# Designing a minibinder for ATP synthase F1 subunit gamma

The target is ATP synthase F1 subunit gamma from the Microgenomates group.

Target sequence: MQTMGQIRQTLEDSQSMKMVAQAYTEIAAMKLQKIRSGIEKNRSFFQEVLAVYRVVKVAALKANIAEASKTKDTLSILLTSNKRFYGDLENRLIEFFIENTSKFPTDRVIVGTTAKEYLGSTNFSLPYQVFIPKDDLPPMEEMVQIARILTDYQQILVYYPRMQSVLVQHPHVVDLLQHPPESFLESSGHTFNYIFEPEIQMMMSFFNGQVTLLLLEQTFLESELARTAARLISMDKAQVNAGEIIQDQKRFLARAKRSIDNTKLLDTFAGSLIWRKEQNG

Starting binder: QKKKLTPDEKLAEELVEKLKKKDDDDDDDDDDFEIRMLISELLKSEDEDIQDYAFDVVEEKWLQ

Here is the predicted structure of the unmutated complex.
């Protein structure tokens, strides 16, 4: 049984919670649009770079120019956030990374405090490097630092959350150089207009670095998209729940007010009957 | 070299102080409403560090 004061306190708490959830949702939706715009810009530029890189690779193959020597075999890189994440998406991603990278020889890089703290709290004993960016979408200079580590490897496996839809996000792994992220499945990037006259080996090295950087940046953008969508869903549920509590408390308040008014009416009527009785009696 | 705080930085410091006081006092009255109003304002901040702090507070303190 609730008092009028308890009903009003619950109503105020629920209303303020709904305001917070709504503000959070609005900012998250704006962040989603900014990330989608960045993905579109990156995709357009990547198609031009990829078309040139493919032509350079074909020219190098025809000229029997050996690819630059890569001294390392496989790197597995895990992309997590520095911020807490509502739901189990990043925990499932980290467990997926642990399970898969334990099955074969690979160097390991962990990005983000979420992965660092998760692995530090477990008995995971295999070696790994940690990189903590300033932001979940790292600035370009940090992105270049990570990309330089990646270019030494013949195979790069990136573990990141992928958004299938705003409602569905899953752990995902890509072989960065052979199977670019699905957001790059646009088929409009075949450009063979260029004729290469300069040193092919230097051009291969330059474009390999640029392709790796752009593919890495795309996975960070897709990761942030998936994480932001998951946060949006969580806060939308919180907003709906608060709205339901608000409606329930409004009904309880109305019933409580009617009960109090009826009691006051009966007390007034009873007092009026006593007054009449005393005057007549 | 202490710099003058922006309006959003002042509000963020107020939020930190109110959250610290709440942990000590275990008082659940009008401070919760004021804390939520501060969070709501800081979520709208153009300062991304302050906005991110407010996001973290929401996820830790108020929607769990």

All structures here, and all gains, losses and ties in binding, are computed rather than measured.

## 1. S40A+D52E+L63K

Problem: How does S40A+D52E+L63K compare with the starting binder?

Solution: It scores below the start, which remains the parent sequence. Originally, binder Ser40 grazes target Met19, Val20 and Ala23, while binder Asp52 and Leu63 skim target Lys31 and Tyr86, respectively. The mutant cannot be placed reliably, so contacts cannot explain the drop.

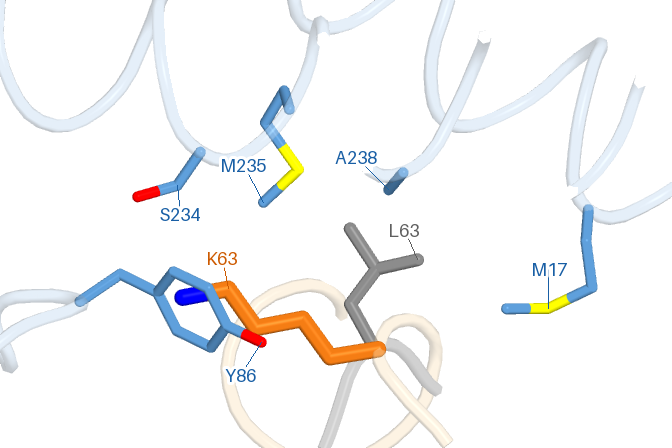
L63K overlaid on the parent's pose, with the old side chain gray, the new one orange and target Met17, Tyr86 and Met235 among the blue residues. These views use one predicted model apiece and draw its polar contacts as dashes; the description keeps to bonds found in a majority of the models.

## 2. S40V+W62I

Problem: What does S40V+W62I do?

Solution: Computed binding goes up sharply, and this design becomes the parent sequence. In binder helix 2, Val40 rests against target Met19 and Val20, which serine only brushes, and nearby binder Leu43 gains target Ile27. In helix 3, Ile62 keeps tryptophan's contact with target Met17. Branched aliphatic side chains probably suit this nonpolar patch, though neither mutation is tested alone.

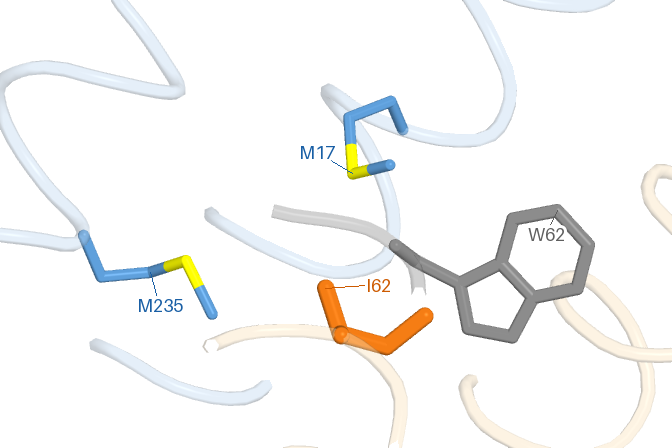
W62I beside target Met17 and Met235.

## 3. A12Q+F55M

Problem: Where does A12Q+F55M score?

Solution: It scores above the parent, and both mutations carry forward. Binder position 12, in helix 1, has no lasting target contact either way. In helix 3, Met55 meets target Tyr24, Ile27, Ala28 and Lys31, just as phenylalanine does, while binder Leu43 loses Ile27. These contacts leave the gain unexplained.

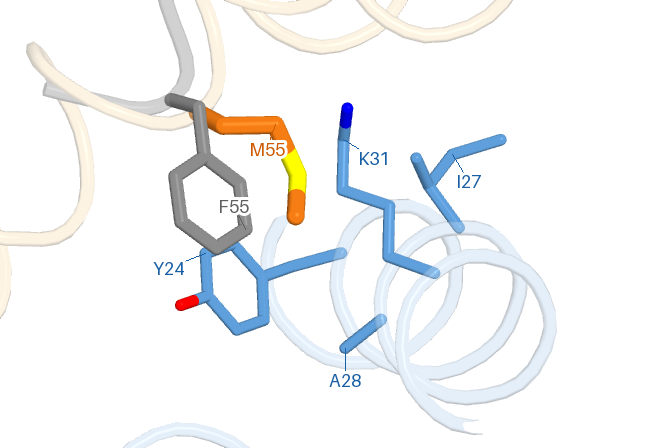
F55M beside target Tyr24, Ile27, Ala28 and Lys31.

## 4. M55Y+L63Y

Problem: How does M55Y+L63Y fare?

Solution: It is predicted to bind much more weakly, so the parent stays. Both tyrosines keep their predecessors' partners and add hydrogen bonds, Tyr55 to target Tyr24 and Tyr63 to target Met17 and Arg84. However, binder Arg36 loses its hydrogen bond to the target's Asp13 backbone, and binder Ile62 leaves Met17. The added bulk may displace neighboring contacts.

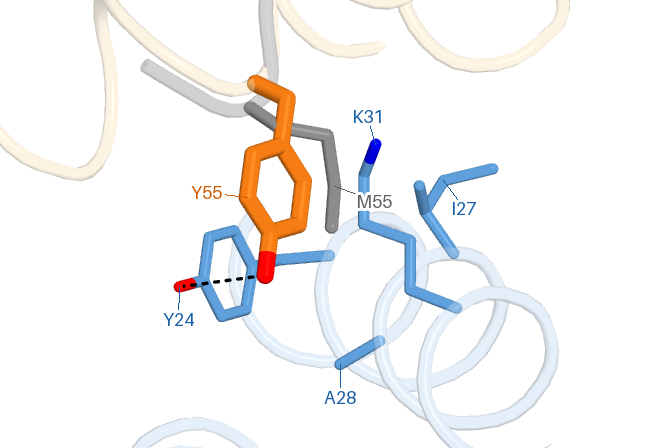
M55Y with target Tyr24, Ile27, Ala28 and Lys31.

## 5. I39V+K44Y+E59F

Problem: What follows from I39V+K44Y+E59F?

Solution: The design is predicted to bind more tightly and becomes the parent sequence. Unlike the unengaged lysine, binder Tyr44 lies against target Ala23, Glu26 and Ile27, hydrogen bonding to Glu26. Binder Phe59 trades glutamate's hydrogen bond to target Tyr24 and salt bridges to Lys83 and Arg231 for broader packing that adds Phe85, Ser234 and Met235. Binder Asp56 now pairs with Arg231. The extra buried surface plausibly outweighs the shorter Val39 losing target Val20.

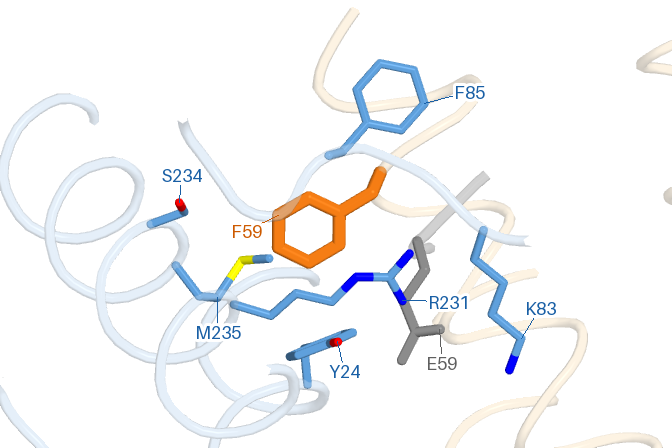
E59F among target Tyr24, Lys83, Phe85, Arg231, Ser234 and Met235.

## 6. Y44K+I62W

Problem: Which way does Y44K+I62W move computed binding?

Solution: It goes down steeply, and the parent is kept. Binder Lys44 gives up tyrosine's hold on target Ala23, Glu26 and Ile27. Binder Trp62 reaches target Val20 as well as Met17, but binder Phe59 loses target Tyr24, Ser234 and Met235. Lost packing and crowding by tryptophan may both contribute.

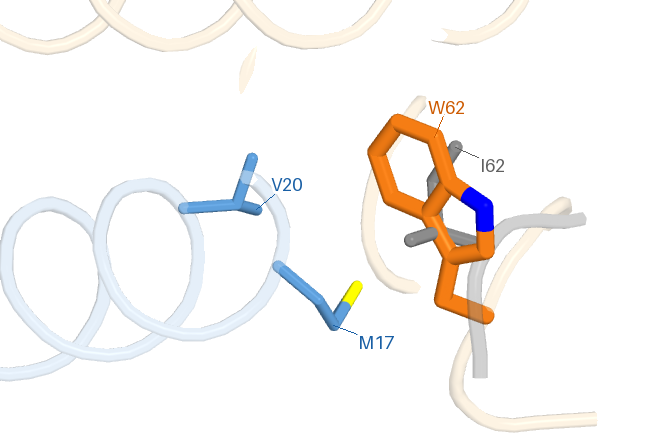
I62W beside target Met17 and Val20.

## 7. M37E+D52F

Problem: How does M37E+D52F compare with the parent?

Solution: It scores below the parent and is set aside. Binder Met37 lies against target Ser16 and Met19, whereas glutamate finds no stable partner. Binder Phe52 touches target Lys31 but cannot form aspartate's salt bridge. Each mutation seems to discard a chemical match, one nonpolar and one electrostatic.

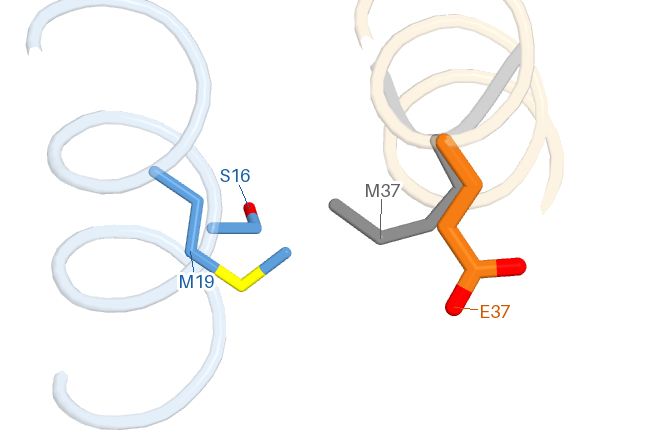
M37E near target Ser16 and Met19.

## 8. V40A+F59H

Problem: What is the effect of V40A+F59H?

Solution: Computed binding goes down, leaving the parent in place. Binder Ala40 hardly reaches target Met19 and Val20, valine's partners. Binder His59 hydrogen bonds to target Tyr24 but lacks phenylalanine's contacts with Ser234 and Met235. Binder Arg36, Met37 and Met55 also shed contacts, suggesting a generally looser fit.

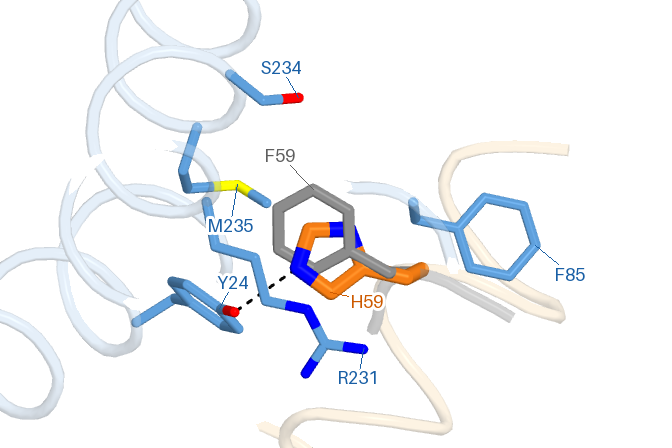
F59H among target Tyr24, Phe85, Arg231, Ser234 and Met235.

## 9. Q51K+F59Y

Problem: Where does Q51K+F59Y land?

Solution: It scores far below the parent, which stands. Binder Lys51 touches target Ile27, as glutamine does. Binder Tyr59 leaves target Tyr24, Ser234 and Met235 for Arg84 and Tyr86, hydrogen bonding to the latter's backbone. Binder Glu48 loses its salt bridge to target Lys34, and binder Asp29 nears the like-charged target Asp13. Accommodating the hydroxyl may shift the binder, though the new lysine could also matter.

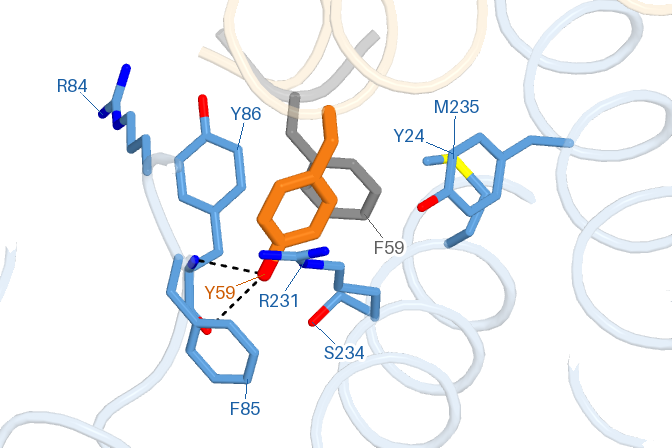
F59Y among target Tyr24, Arg84, Phe85, Tyr86 and Arg231.

## 10. R36T+V58I

Problem: What happens with R36T+V58I?

Solution: Computed binding falls sharply, and neither mutation is kept. Binder Arg36 forms a salt bridge with target Asp13, hydrogen bonds to Ser16 and lies along Met17 and Val20. Threonine only skims the surface, probably too short to substitute. Binder Ile58 retains target Val20 and Tyr24 but loses Met235, so either mutation may contribute.

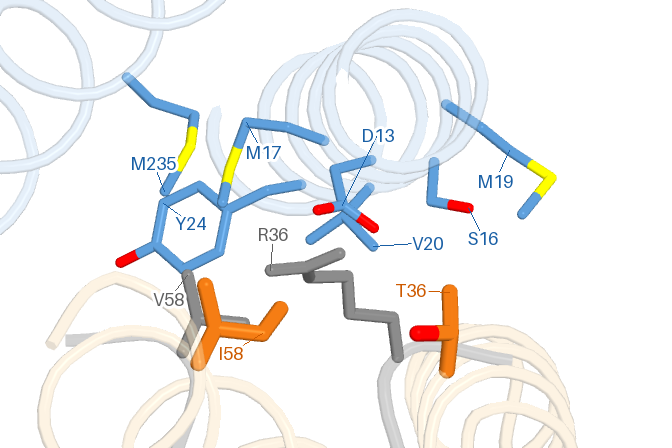
R36T+V58I with target Asp13, Ser16, Met17, Val20, Tyr24 and Met235.

## 11. L43I+Q51K

Problem: How does L43I+Q51K perform?

Solution: This design is predicted to bind far more weakly and is dropped. In the parent, Leu43 sits against target Ala23 and Tyr24, and Gln51 against target Ile27. The mutant's placement is too uncertain to show what replaces those contacts.

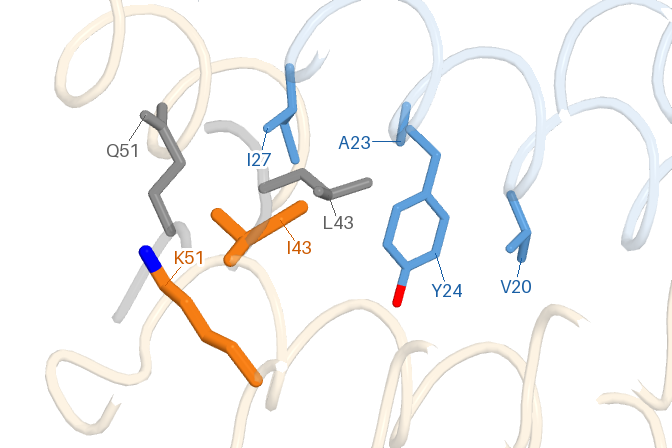
L43I+Q51K with target Val20, Ala23, Tyr24 and Ile27.

## 12. F33I+F59L

Problem: What does F33I+F59L do to computed binding?

Solution: It stays about level, and the parent is retained. Binder Ile33 keeps target Glu12 but loses Ser16. Binder Leu59 holds target Tyr24 and Arg231 and adds Lys83, giving up Phe85, Ser234 and Met235. A nonpolar side chain without a ring can apparently serve at 59, at least alongside Ile33.

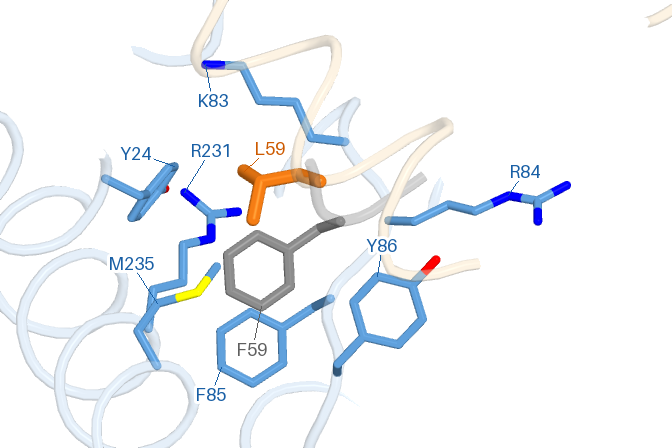
F59L among target Tyr24, Lys83, Phe85, Arg231 and Met235.

## 13. L43F+F59M

Problem: How does L43F+F59M score?

Solution: It falls far below the parent and is not adopted. Binder Phe43 meets target Ala23 and Tyr24, as leucine does. Binder Met59 loses target Ser234 and Met235, but so does Leu59 in design 12, without evident cost. The larger Phe43 may instead disturb helix 2, where binder Arg36 loses its salt bridge to target Asp13 and its contact with Met17.

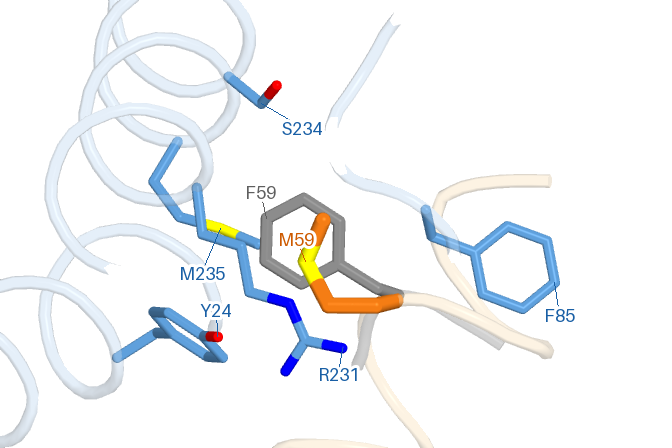
F59M among target Tyr24, Phe85, Arg231, Ser234 and Met235.

## 14. F33Y+F59E+Q64V

Problem: What comes of F33Y+F59E+Q64V?

Solution: It is predicted to bind more weakly, so the parent remains. Binder Tyr33 keeps target Glu12 and Ser16, while binder residue 64 moves from target Phe85 to Tyr86. Binder Glu59 hydrogen bonds to target Tyr24 and pairs with Arg231, but loses Phe85, Ser234 and Met235. Since binder Asp56 loses its own bridge to Arg231, the added charge may bring little in return.

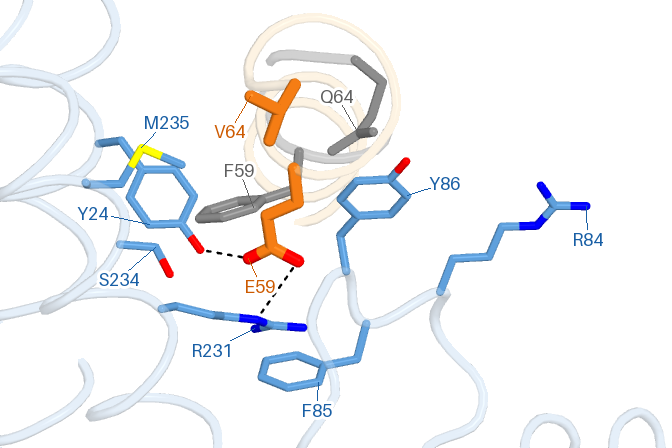
F59E+Q64V with target Tyr24, Phe85, Tyr86, Arg231 and Met235.

## What the predictions favor

Design 5 is the best overall, scoring far above the start with a confidently predicted interface. It carries A12Q+I39V+S40V+K44Y+F55M+E59F+W62I.

Final binder: QKKKLTPDEKLQEELVEKLKKKDDDDDDDDDDFEIRMLVVELLYSEDEDIQDYAMDVVFEKILQ

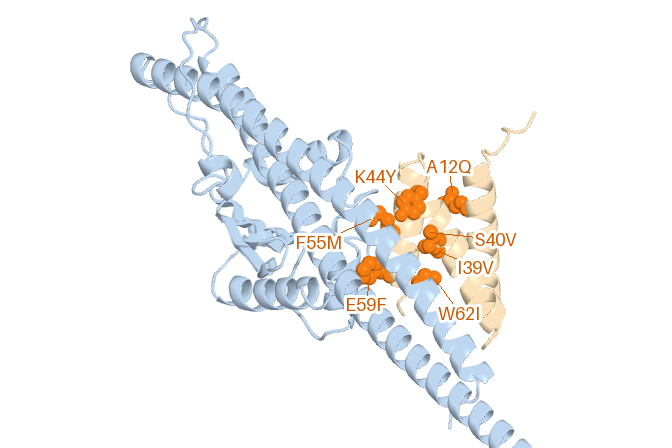
The final complex, with the target pale blue, the binder pale orange and side chains that differ from the start as orange spheres.

Because mutations come in groups, preferences at single positions are inferences. The predictions favor covering the target's nonpolar stripe from Met17 to Ala28 with medium-sized hydrophobic side chains: binder Met37, Val40, Leu43, Met55, Val58 and Ile62. Binder Tyr44 adds a ring that also hydrogen bonds to target Glu26. Binder position 59 suits phenylalanine, or perhaps leucine, against target Tyr24 and Arg231.

Around this core, they favor complementary charges: binder Arg36, Glu48, Asp52 and Asp56 opposite target Asp13, Lys34, Lys31 and Arg231, respectively. They disfavor designs that shorten binder Arg36 or Val40, put large rings at 43, 62 or 63, place charge at 37, 44 or 51, or make 59 polar, even when new hydrogen bonds form.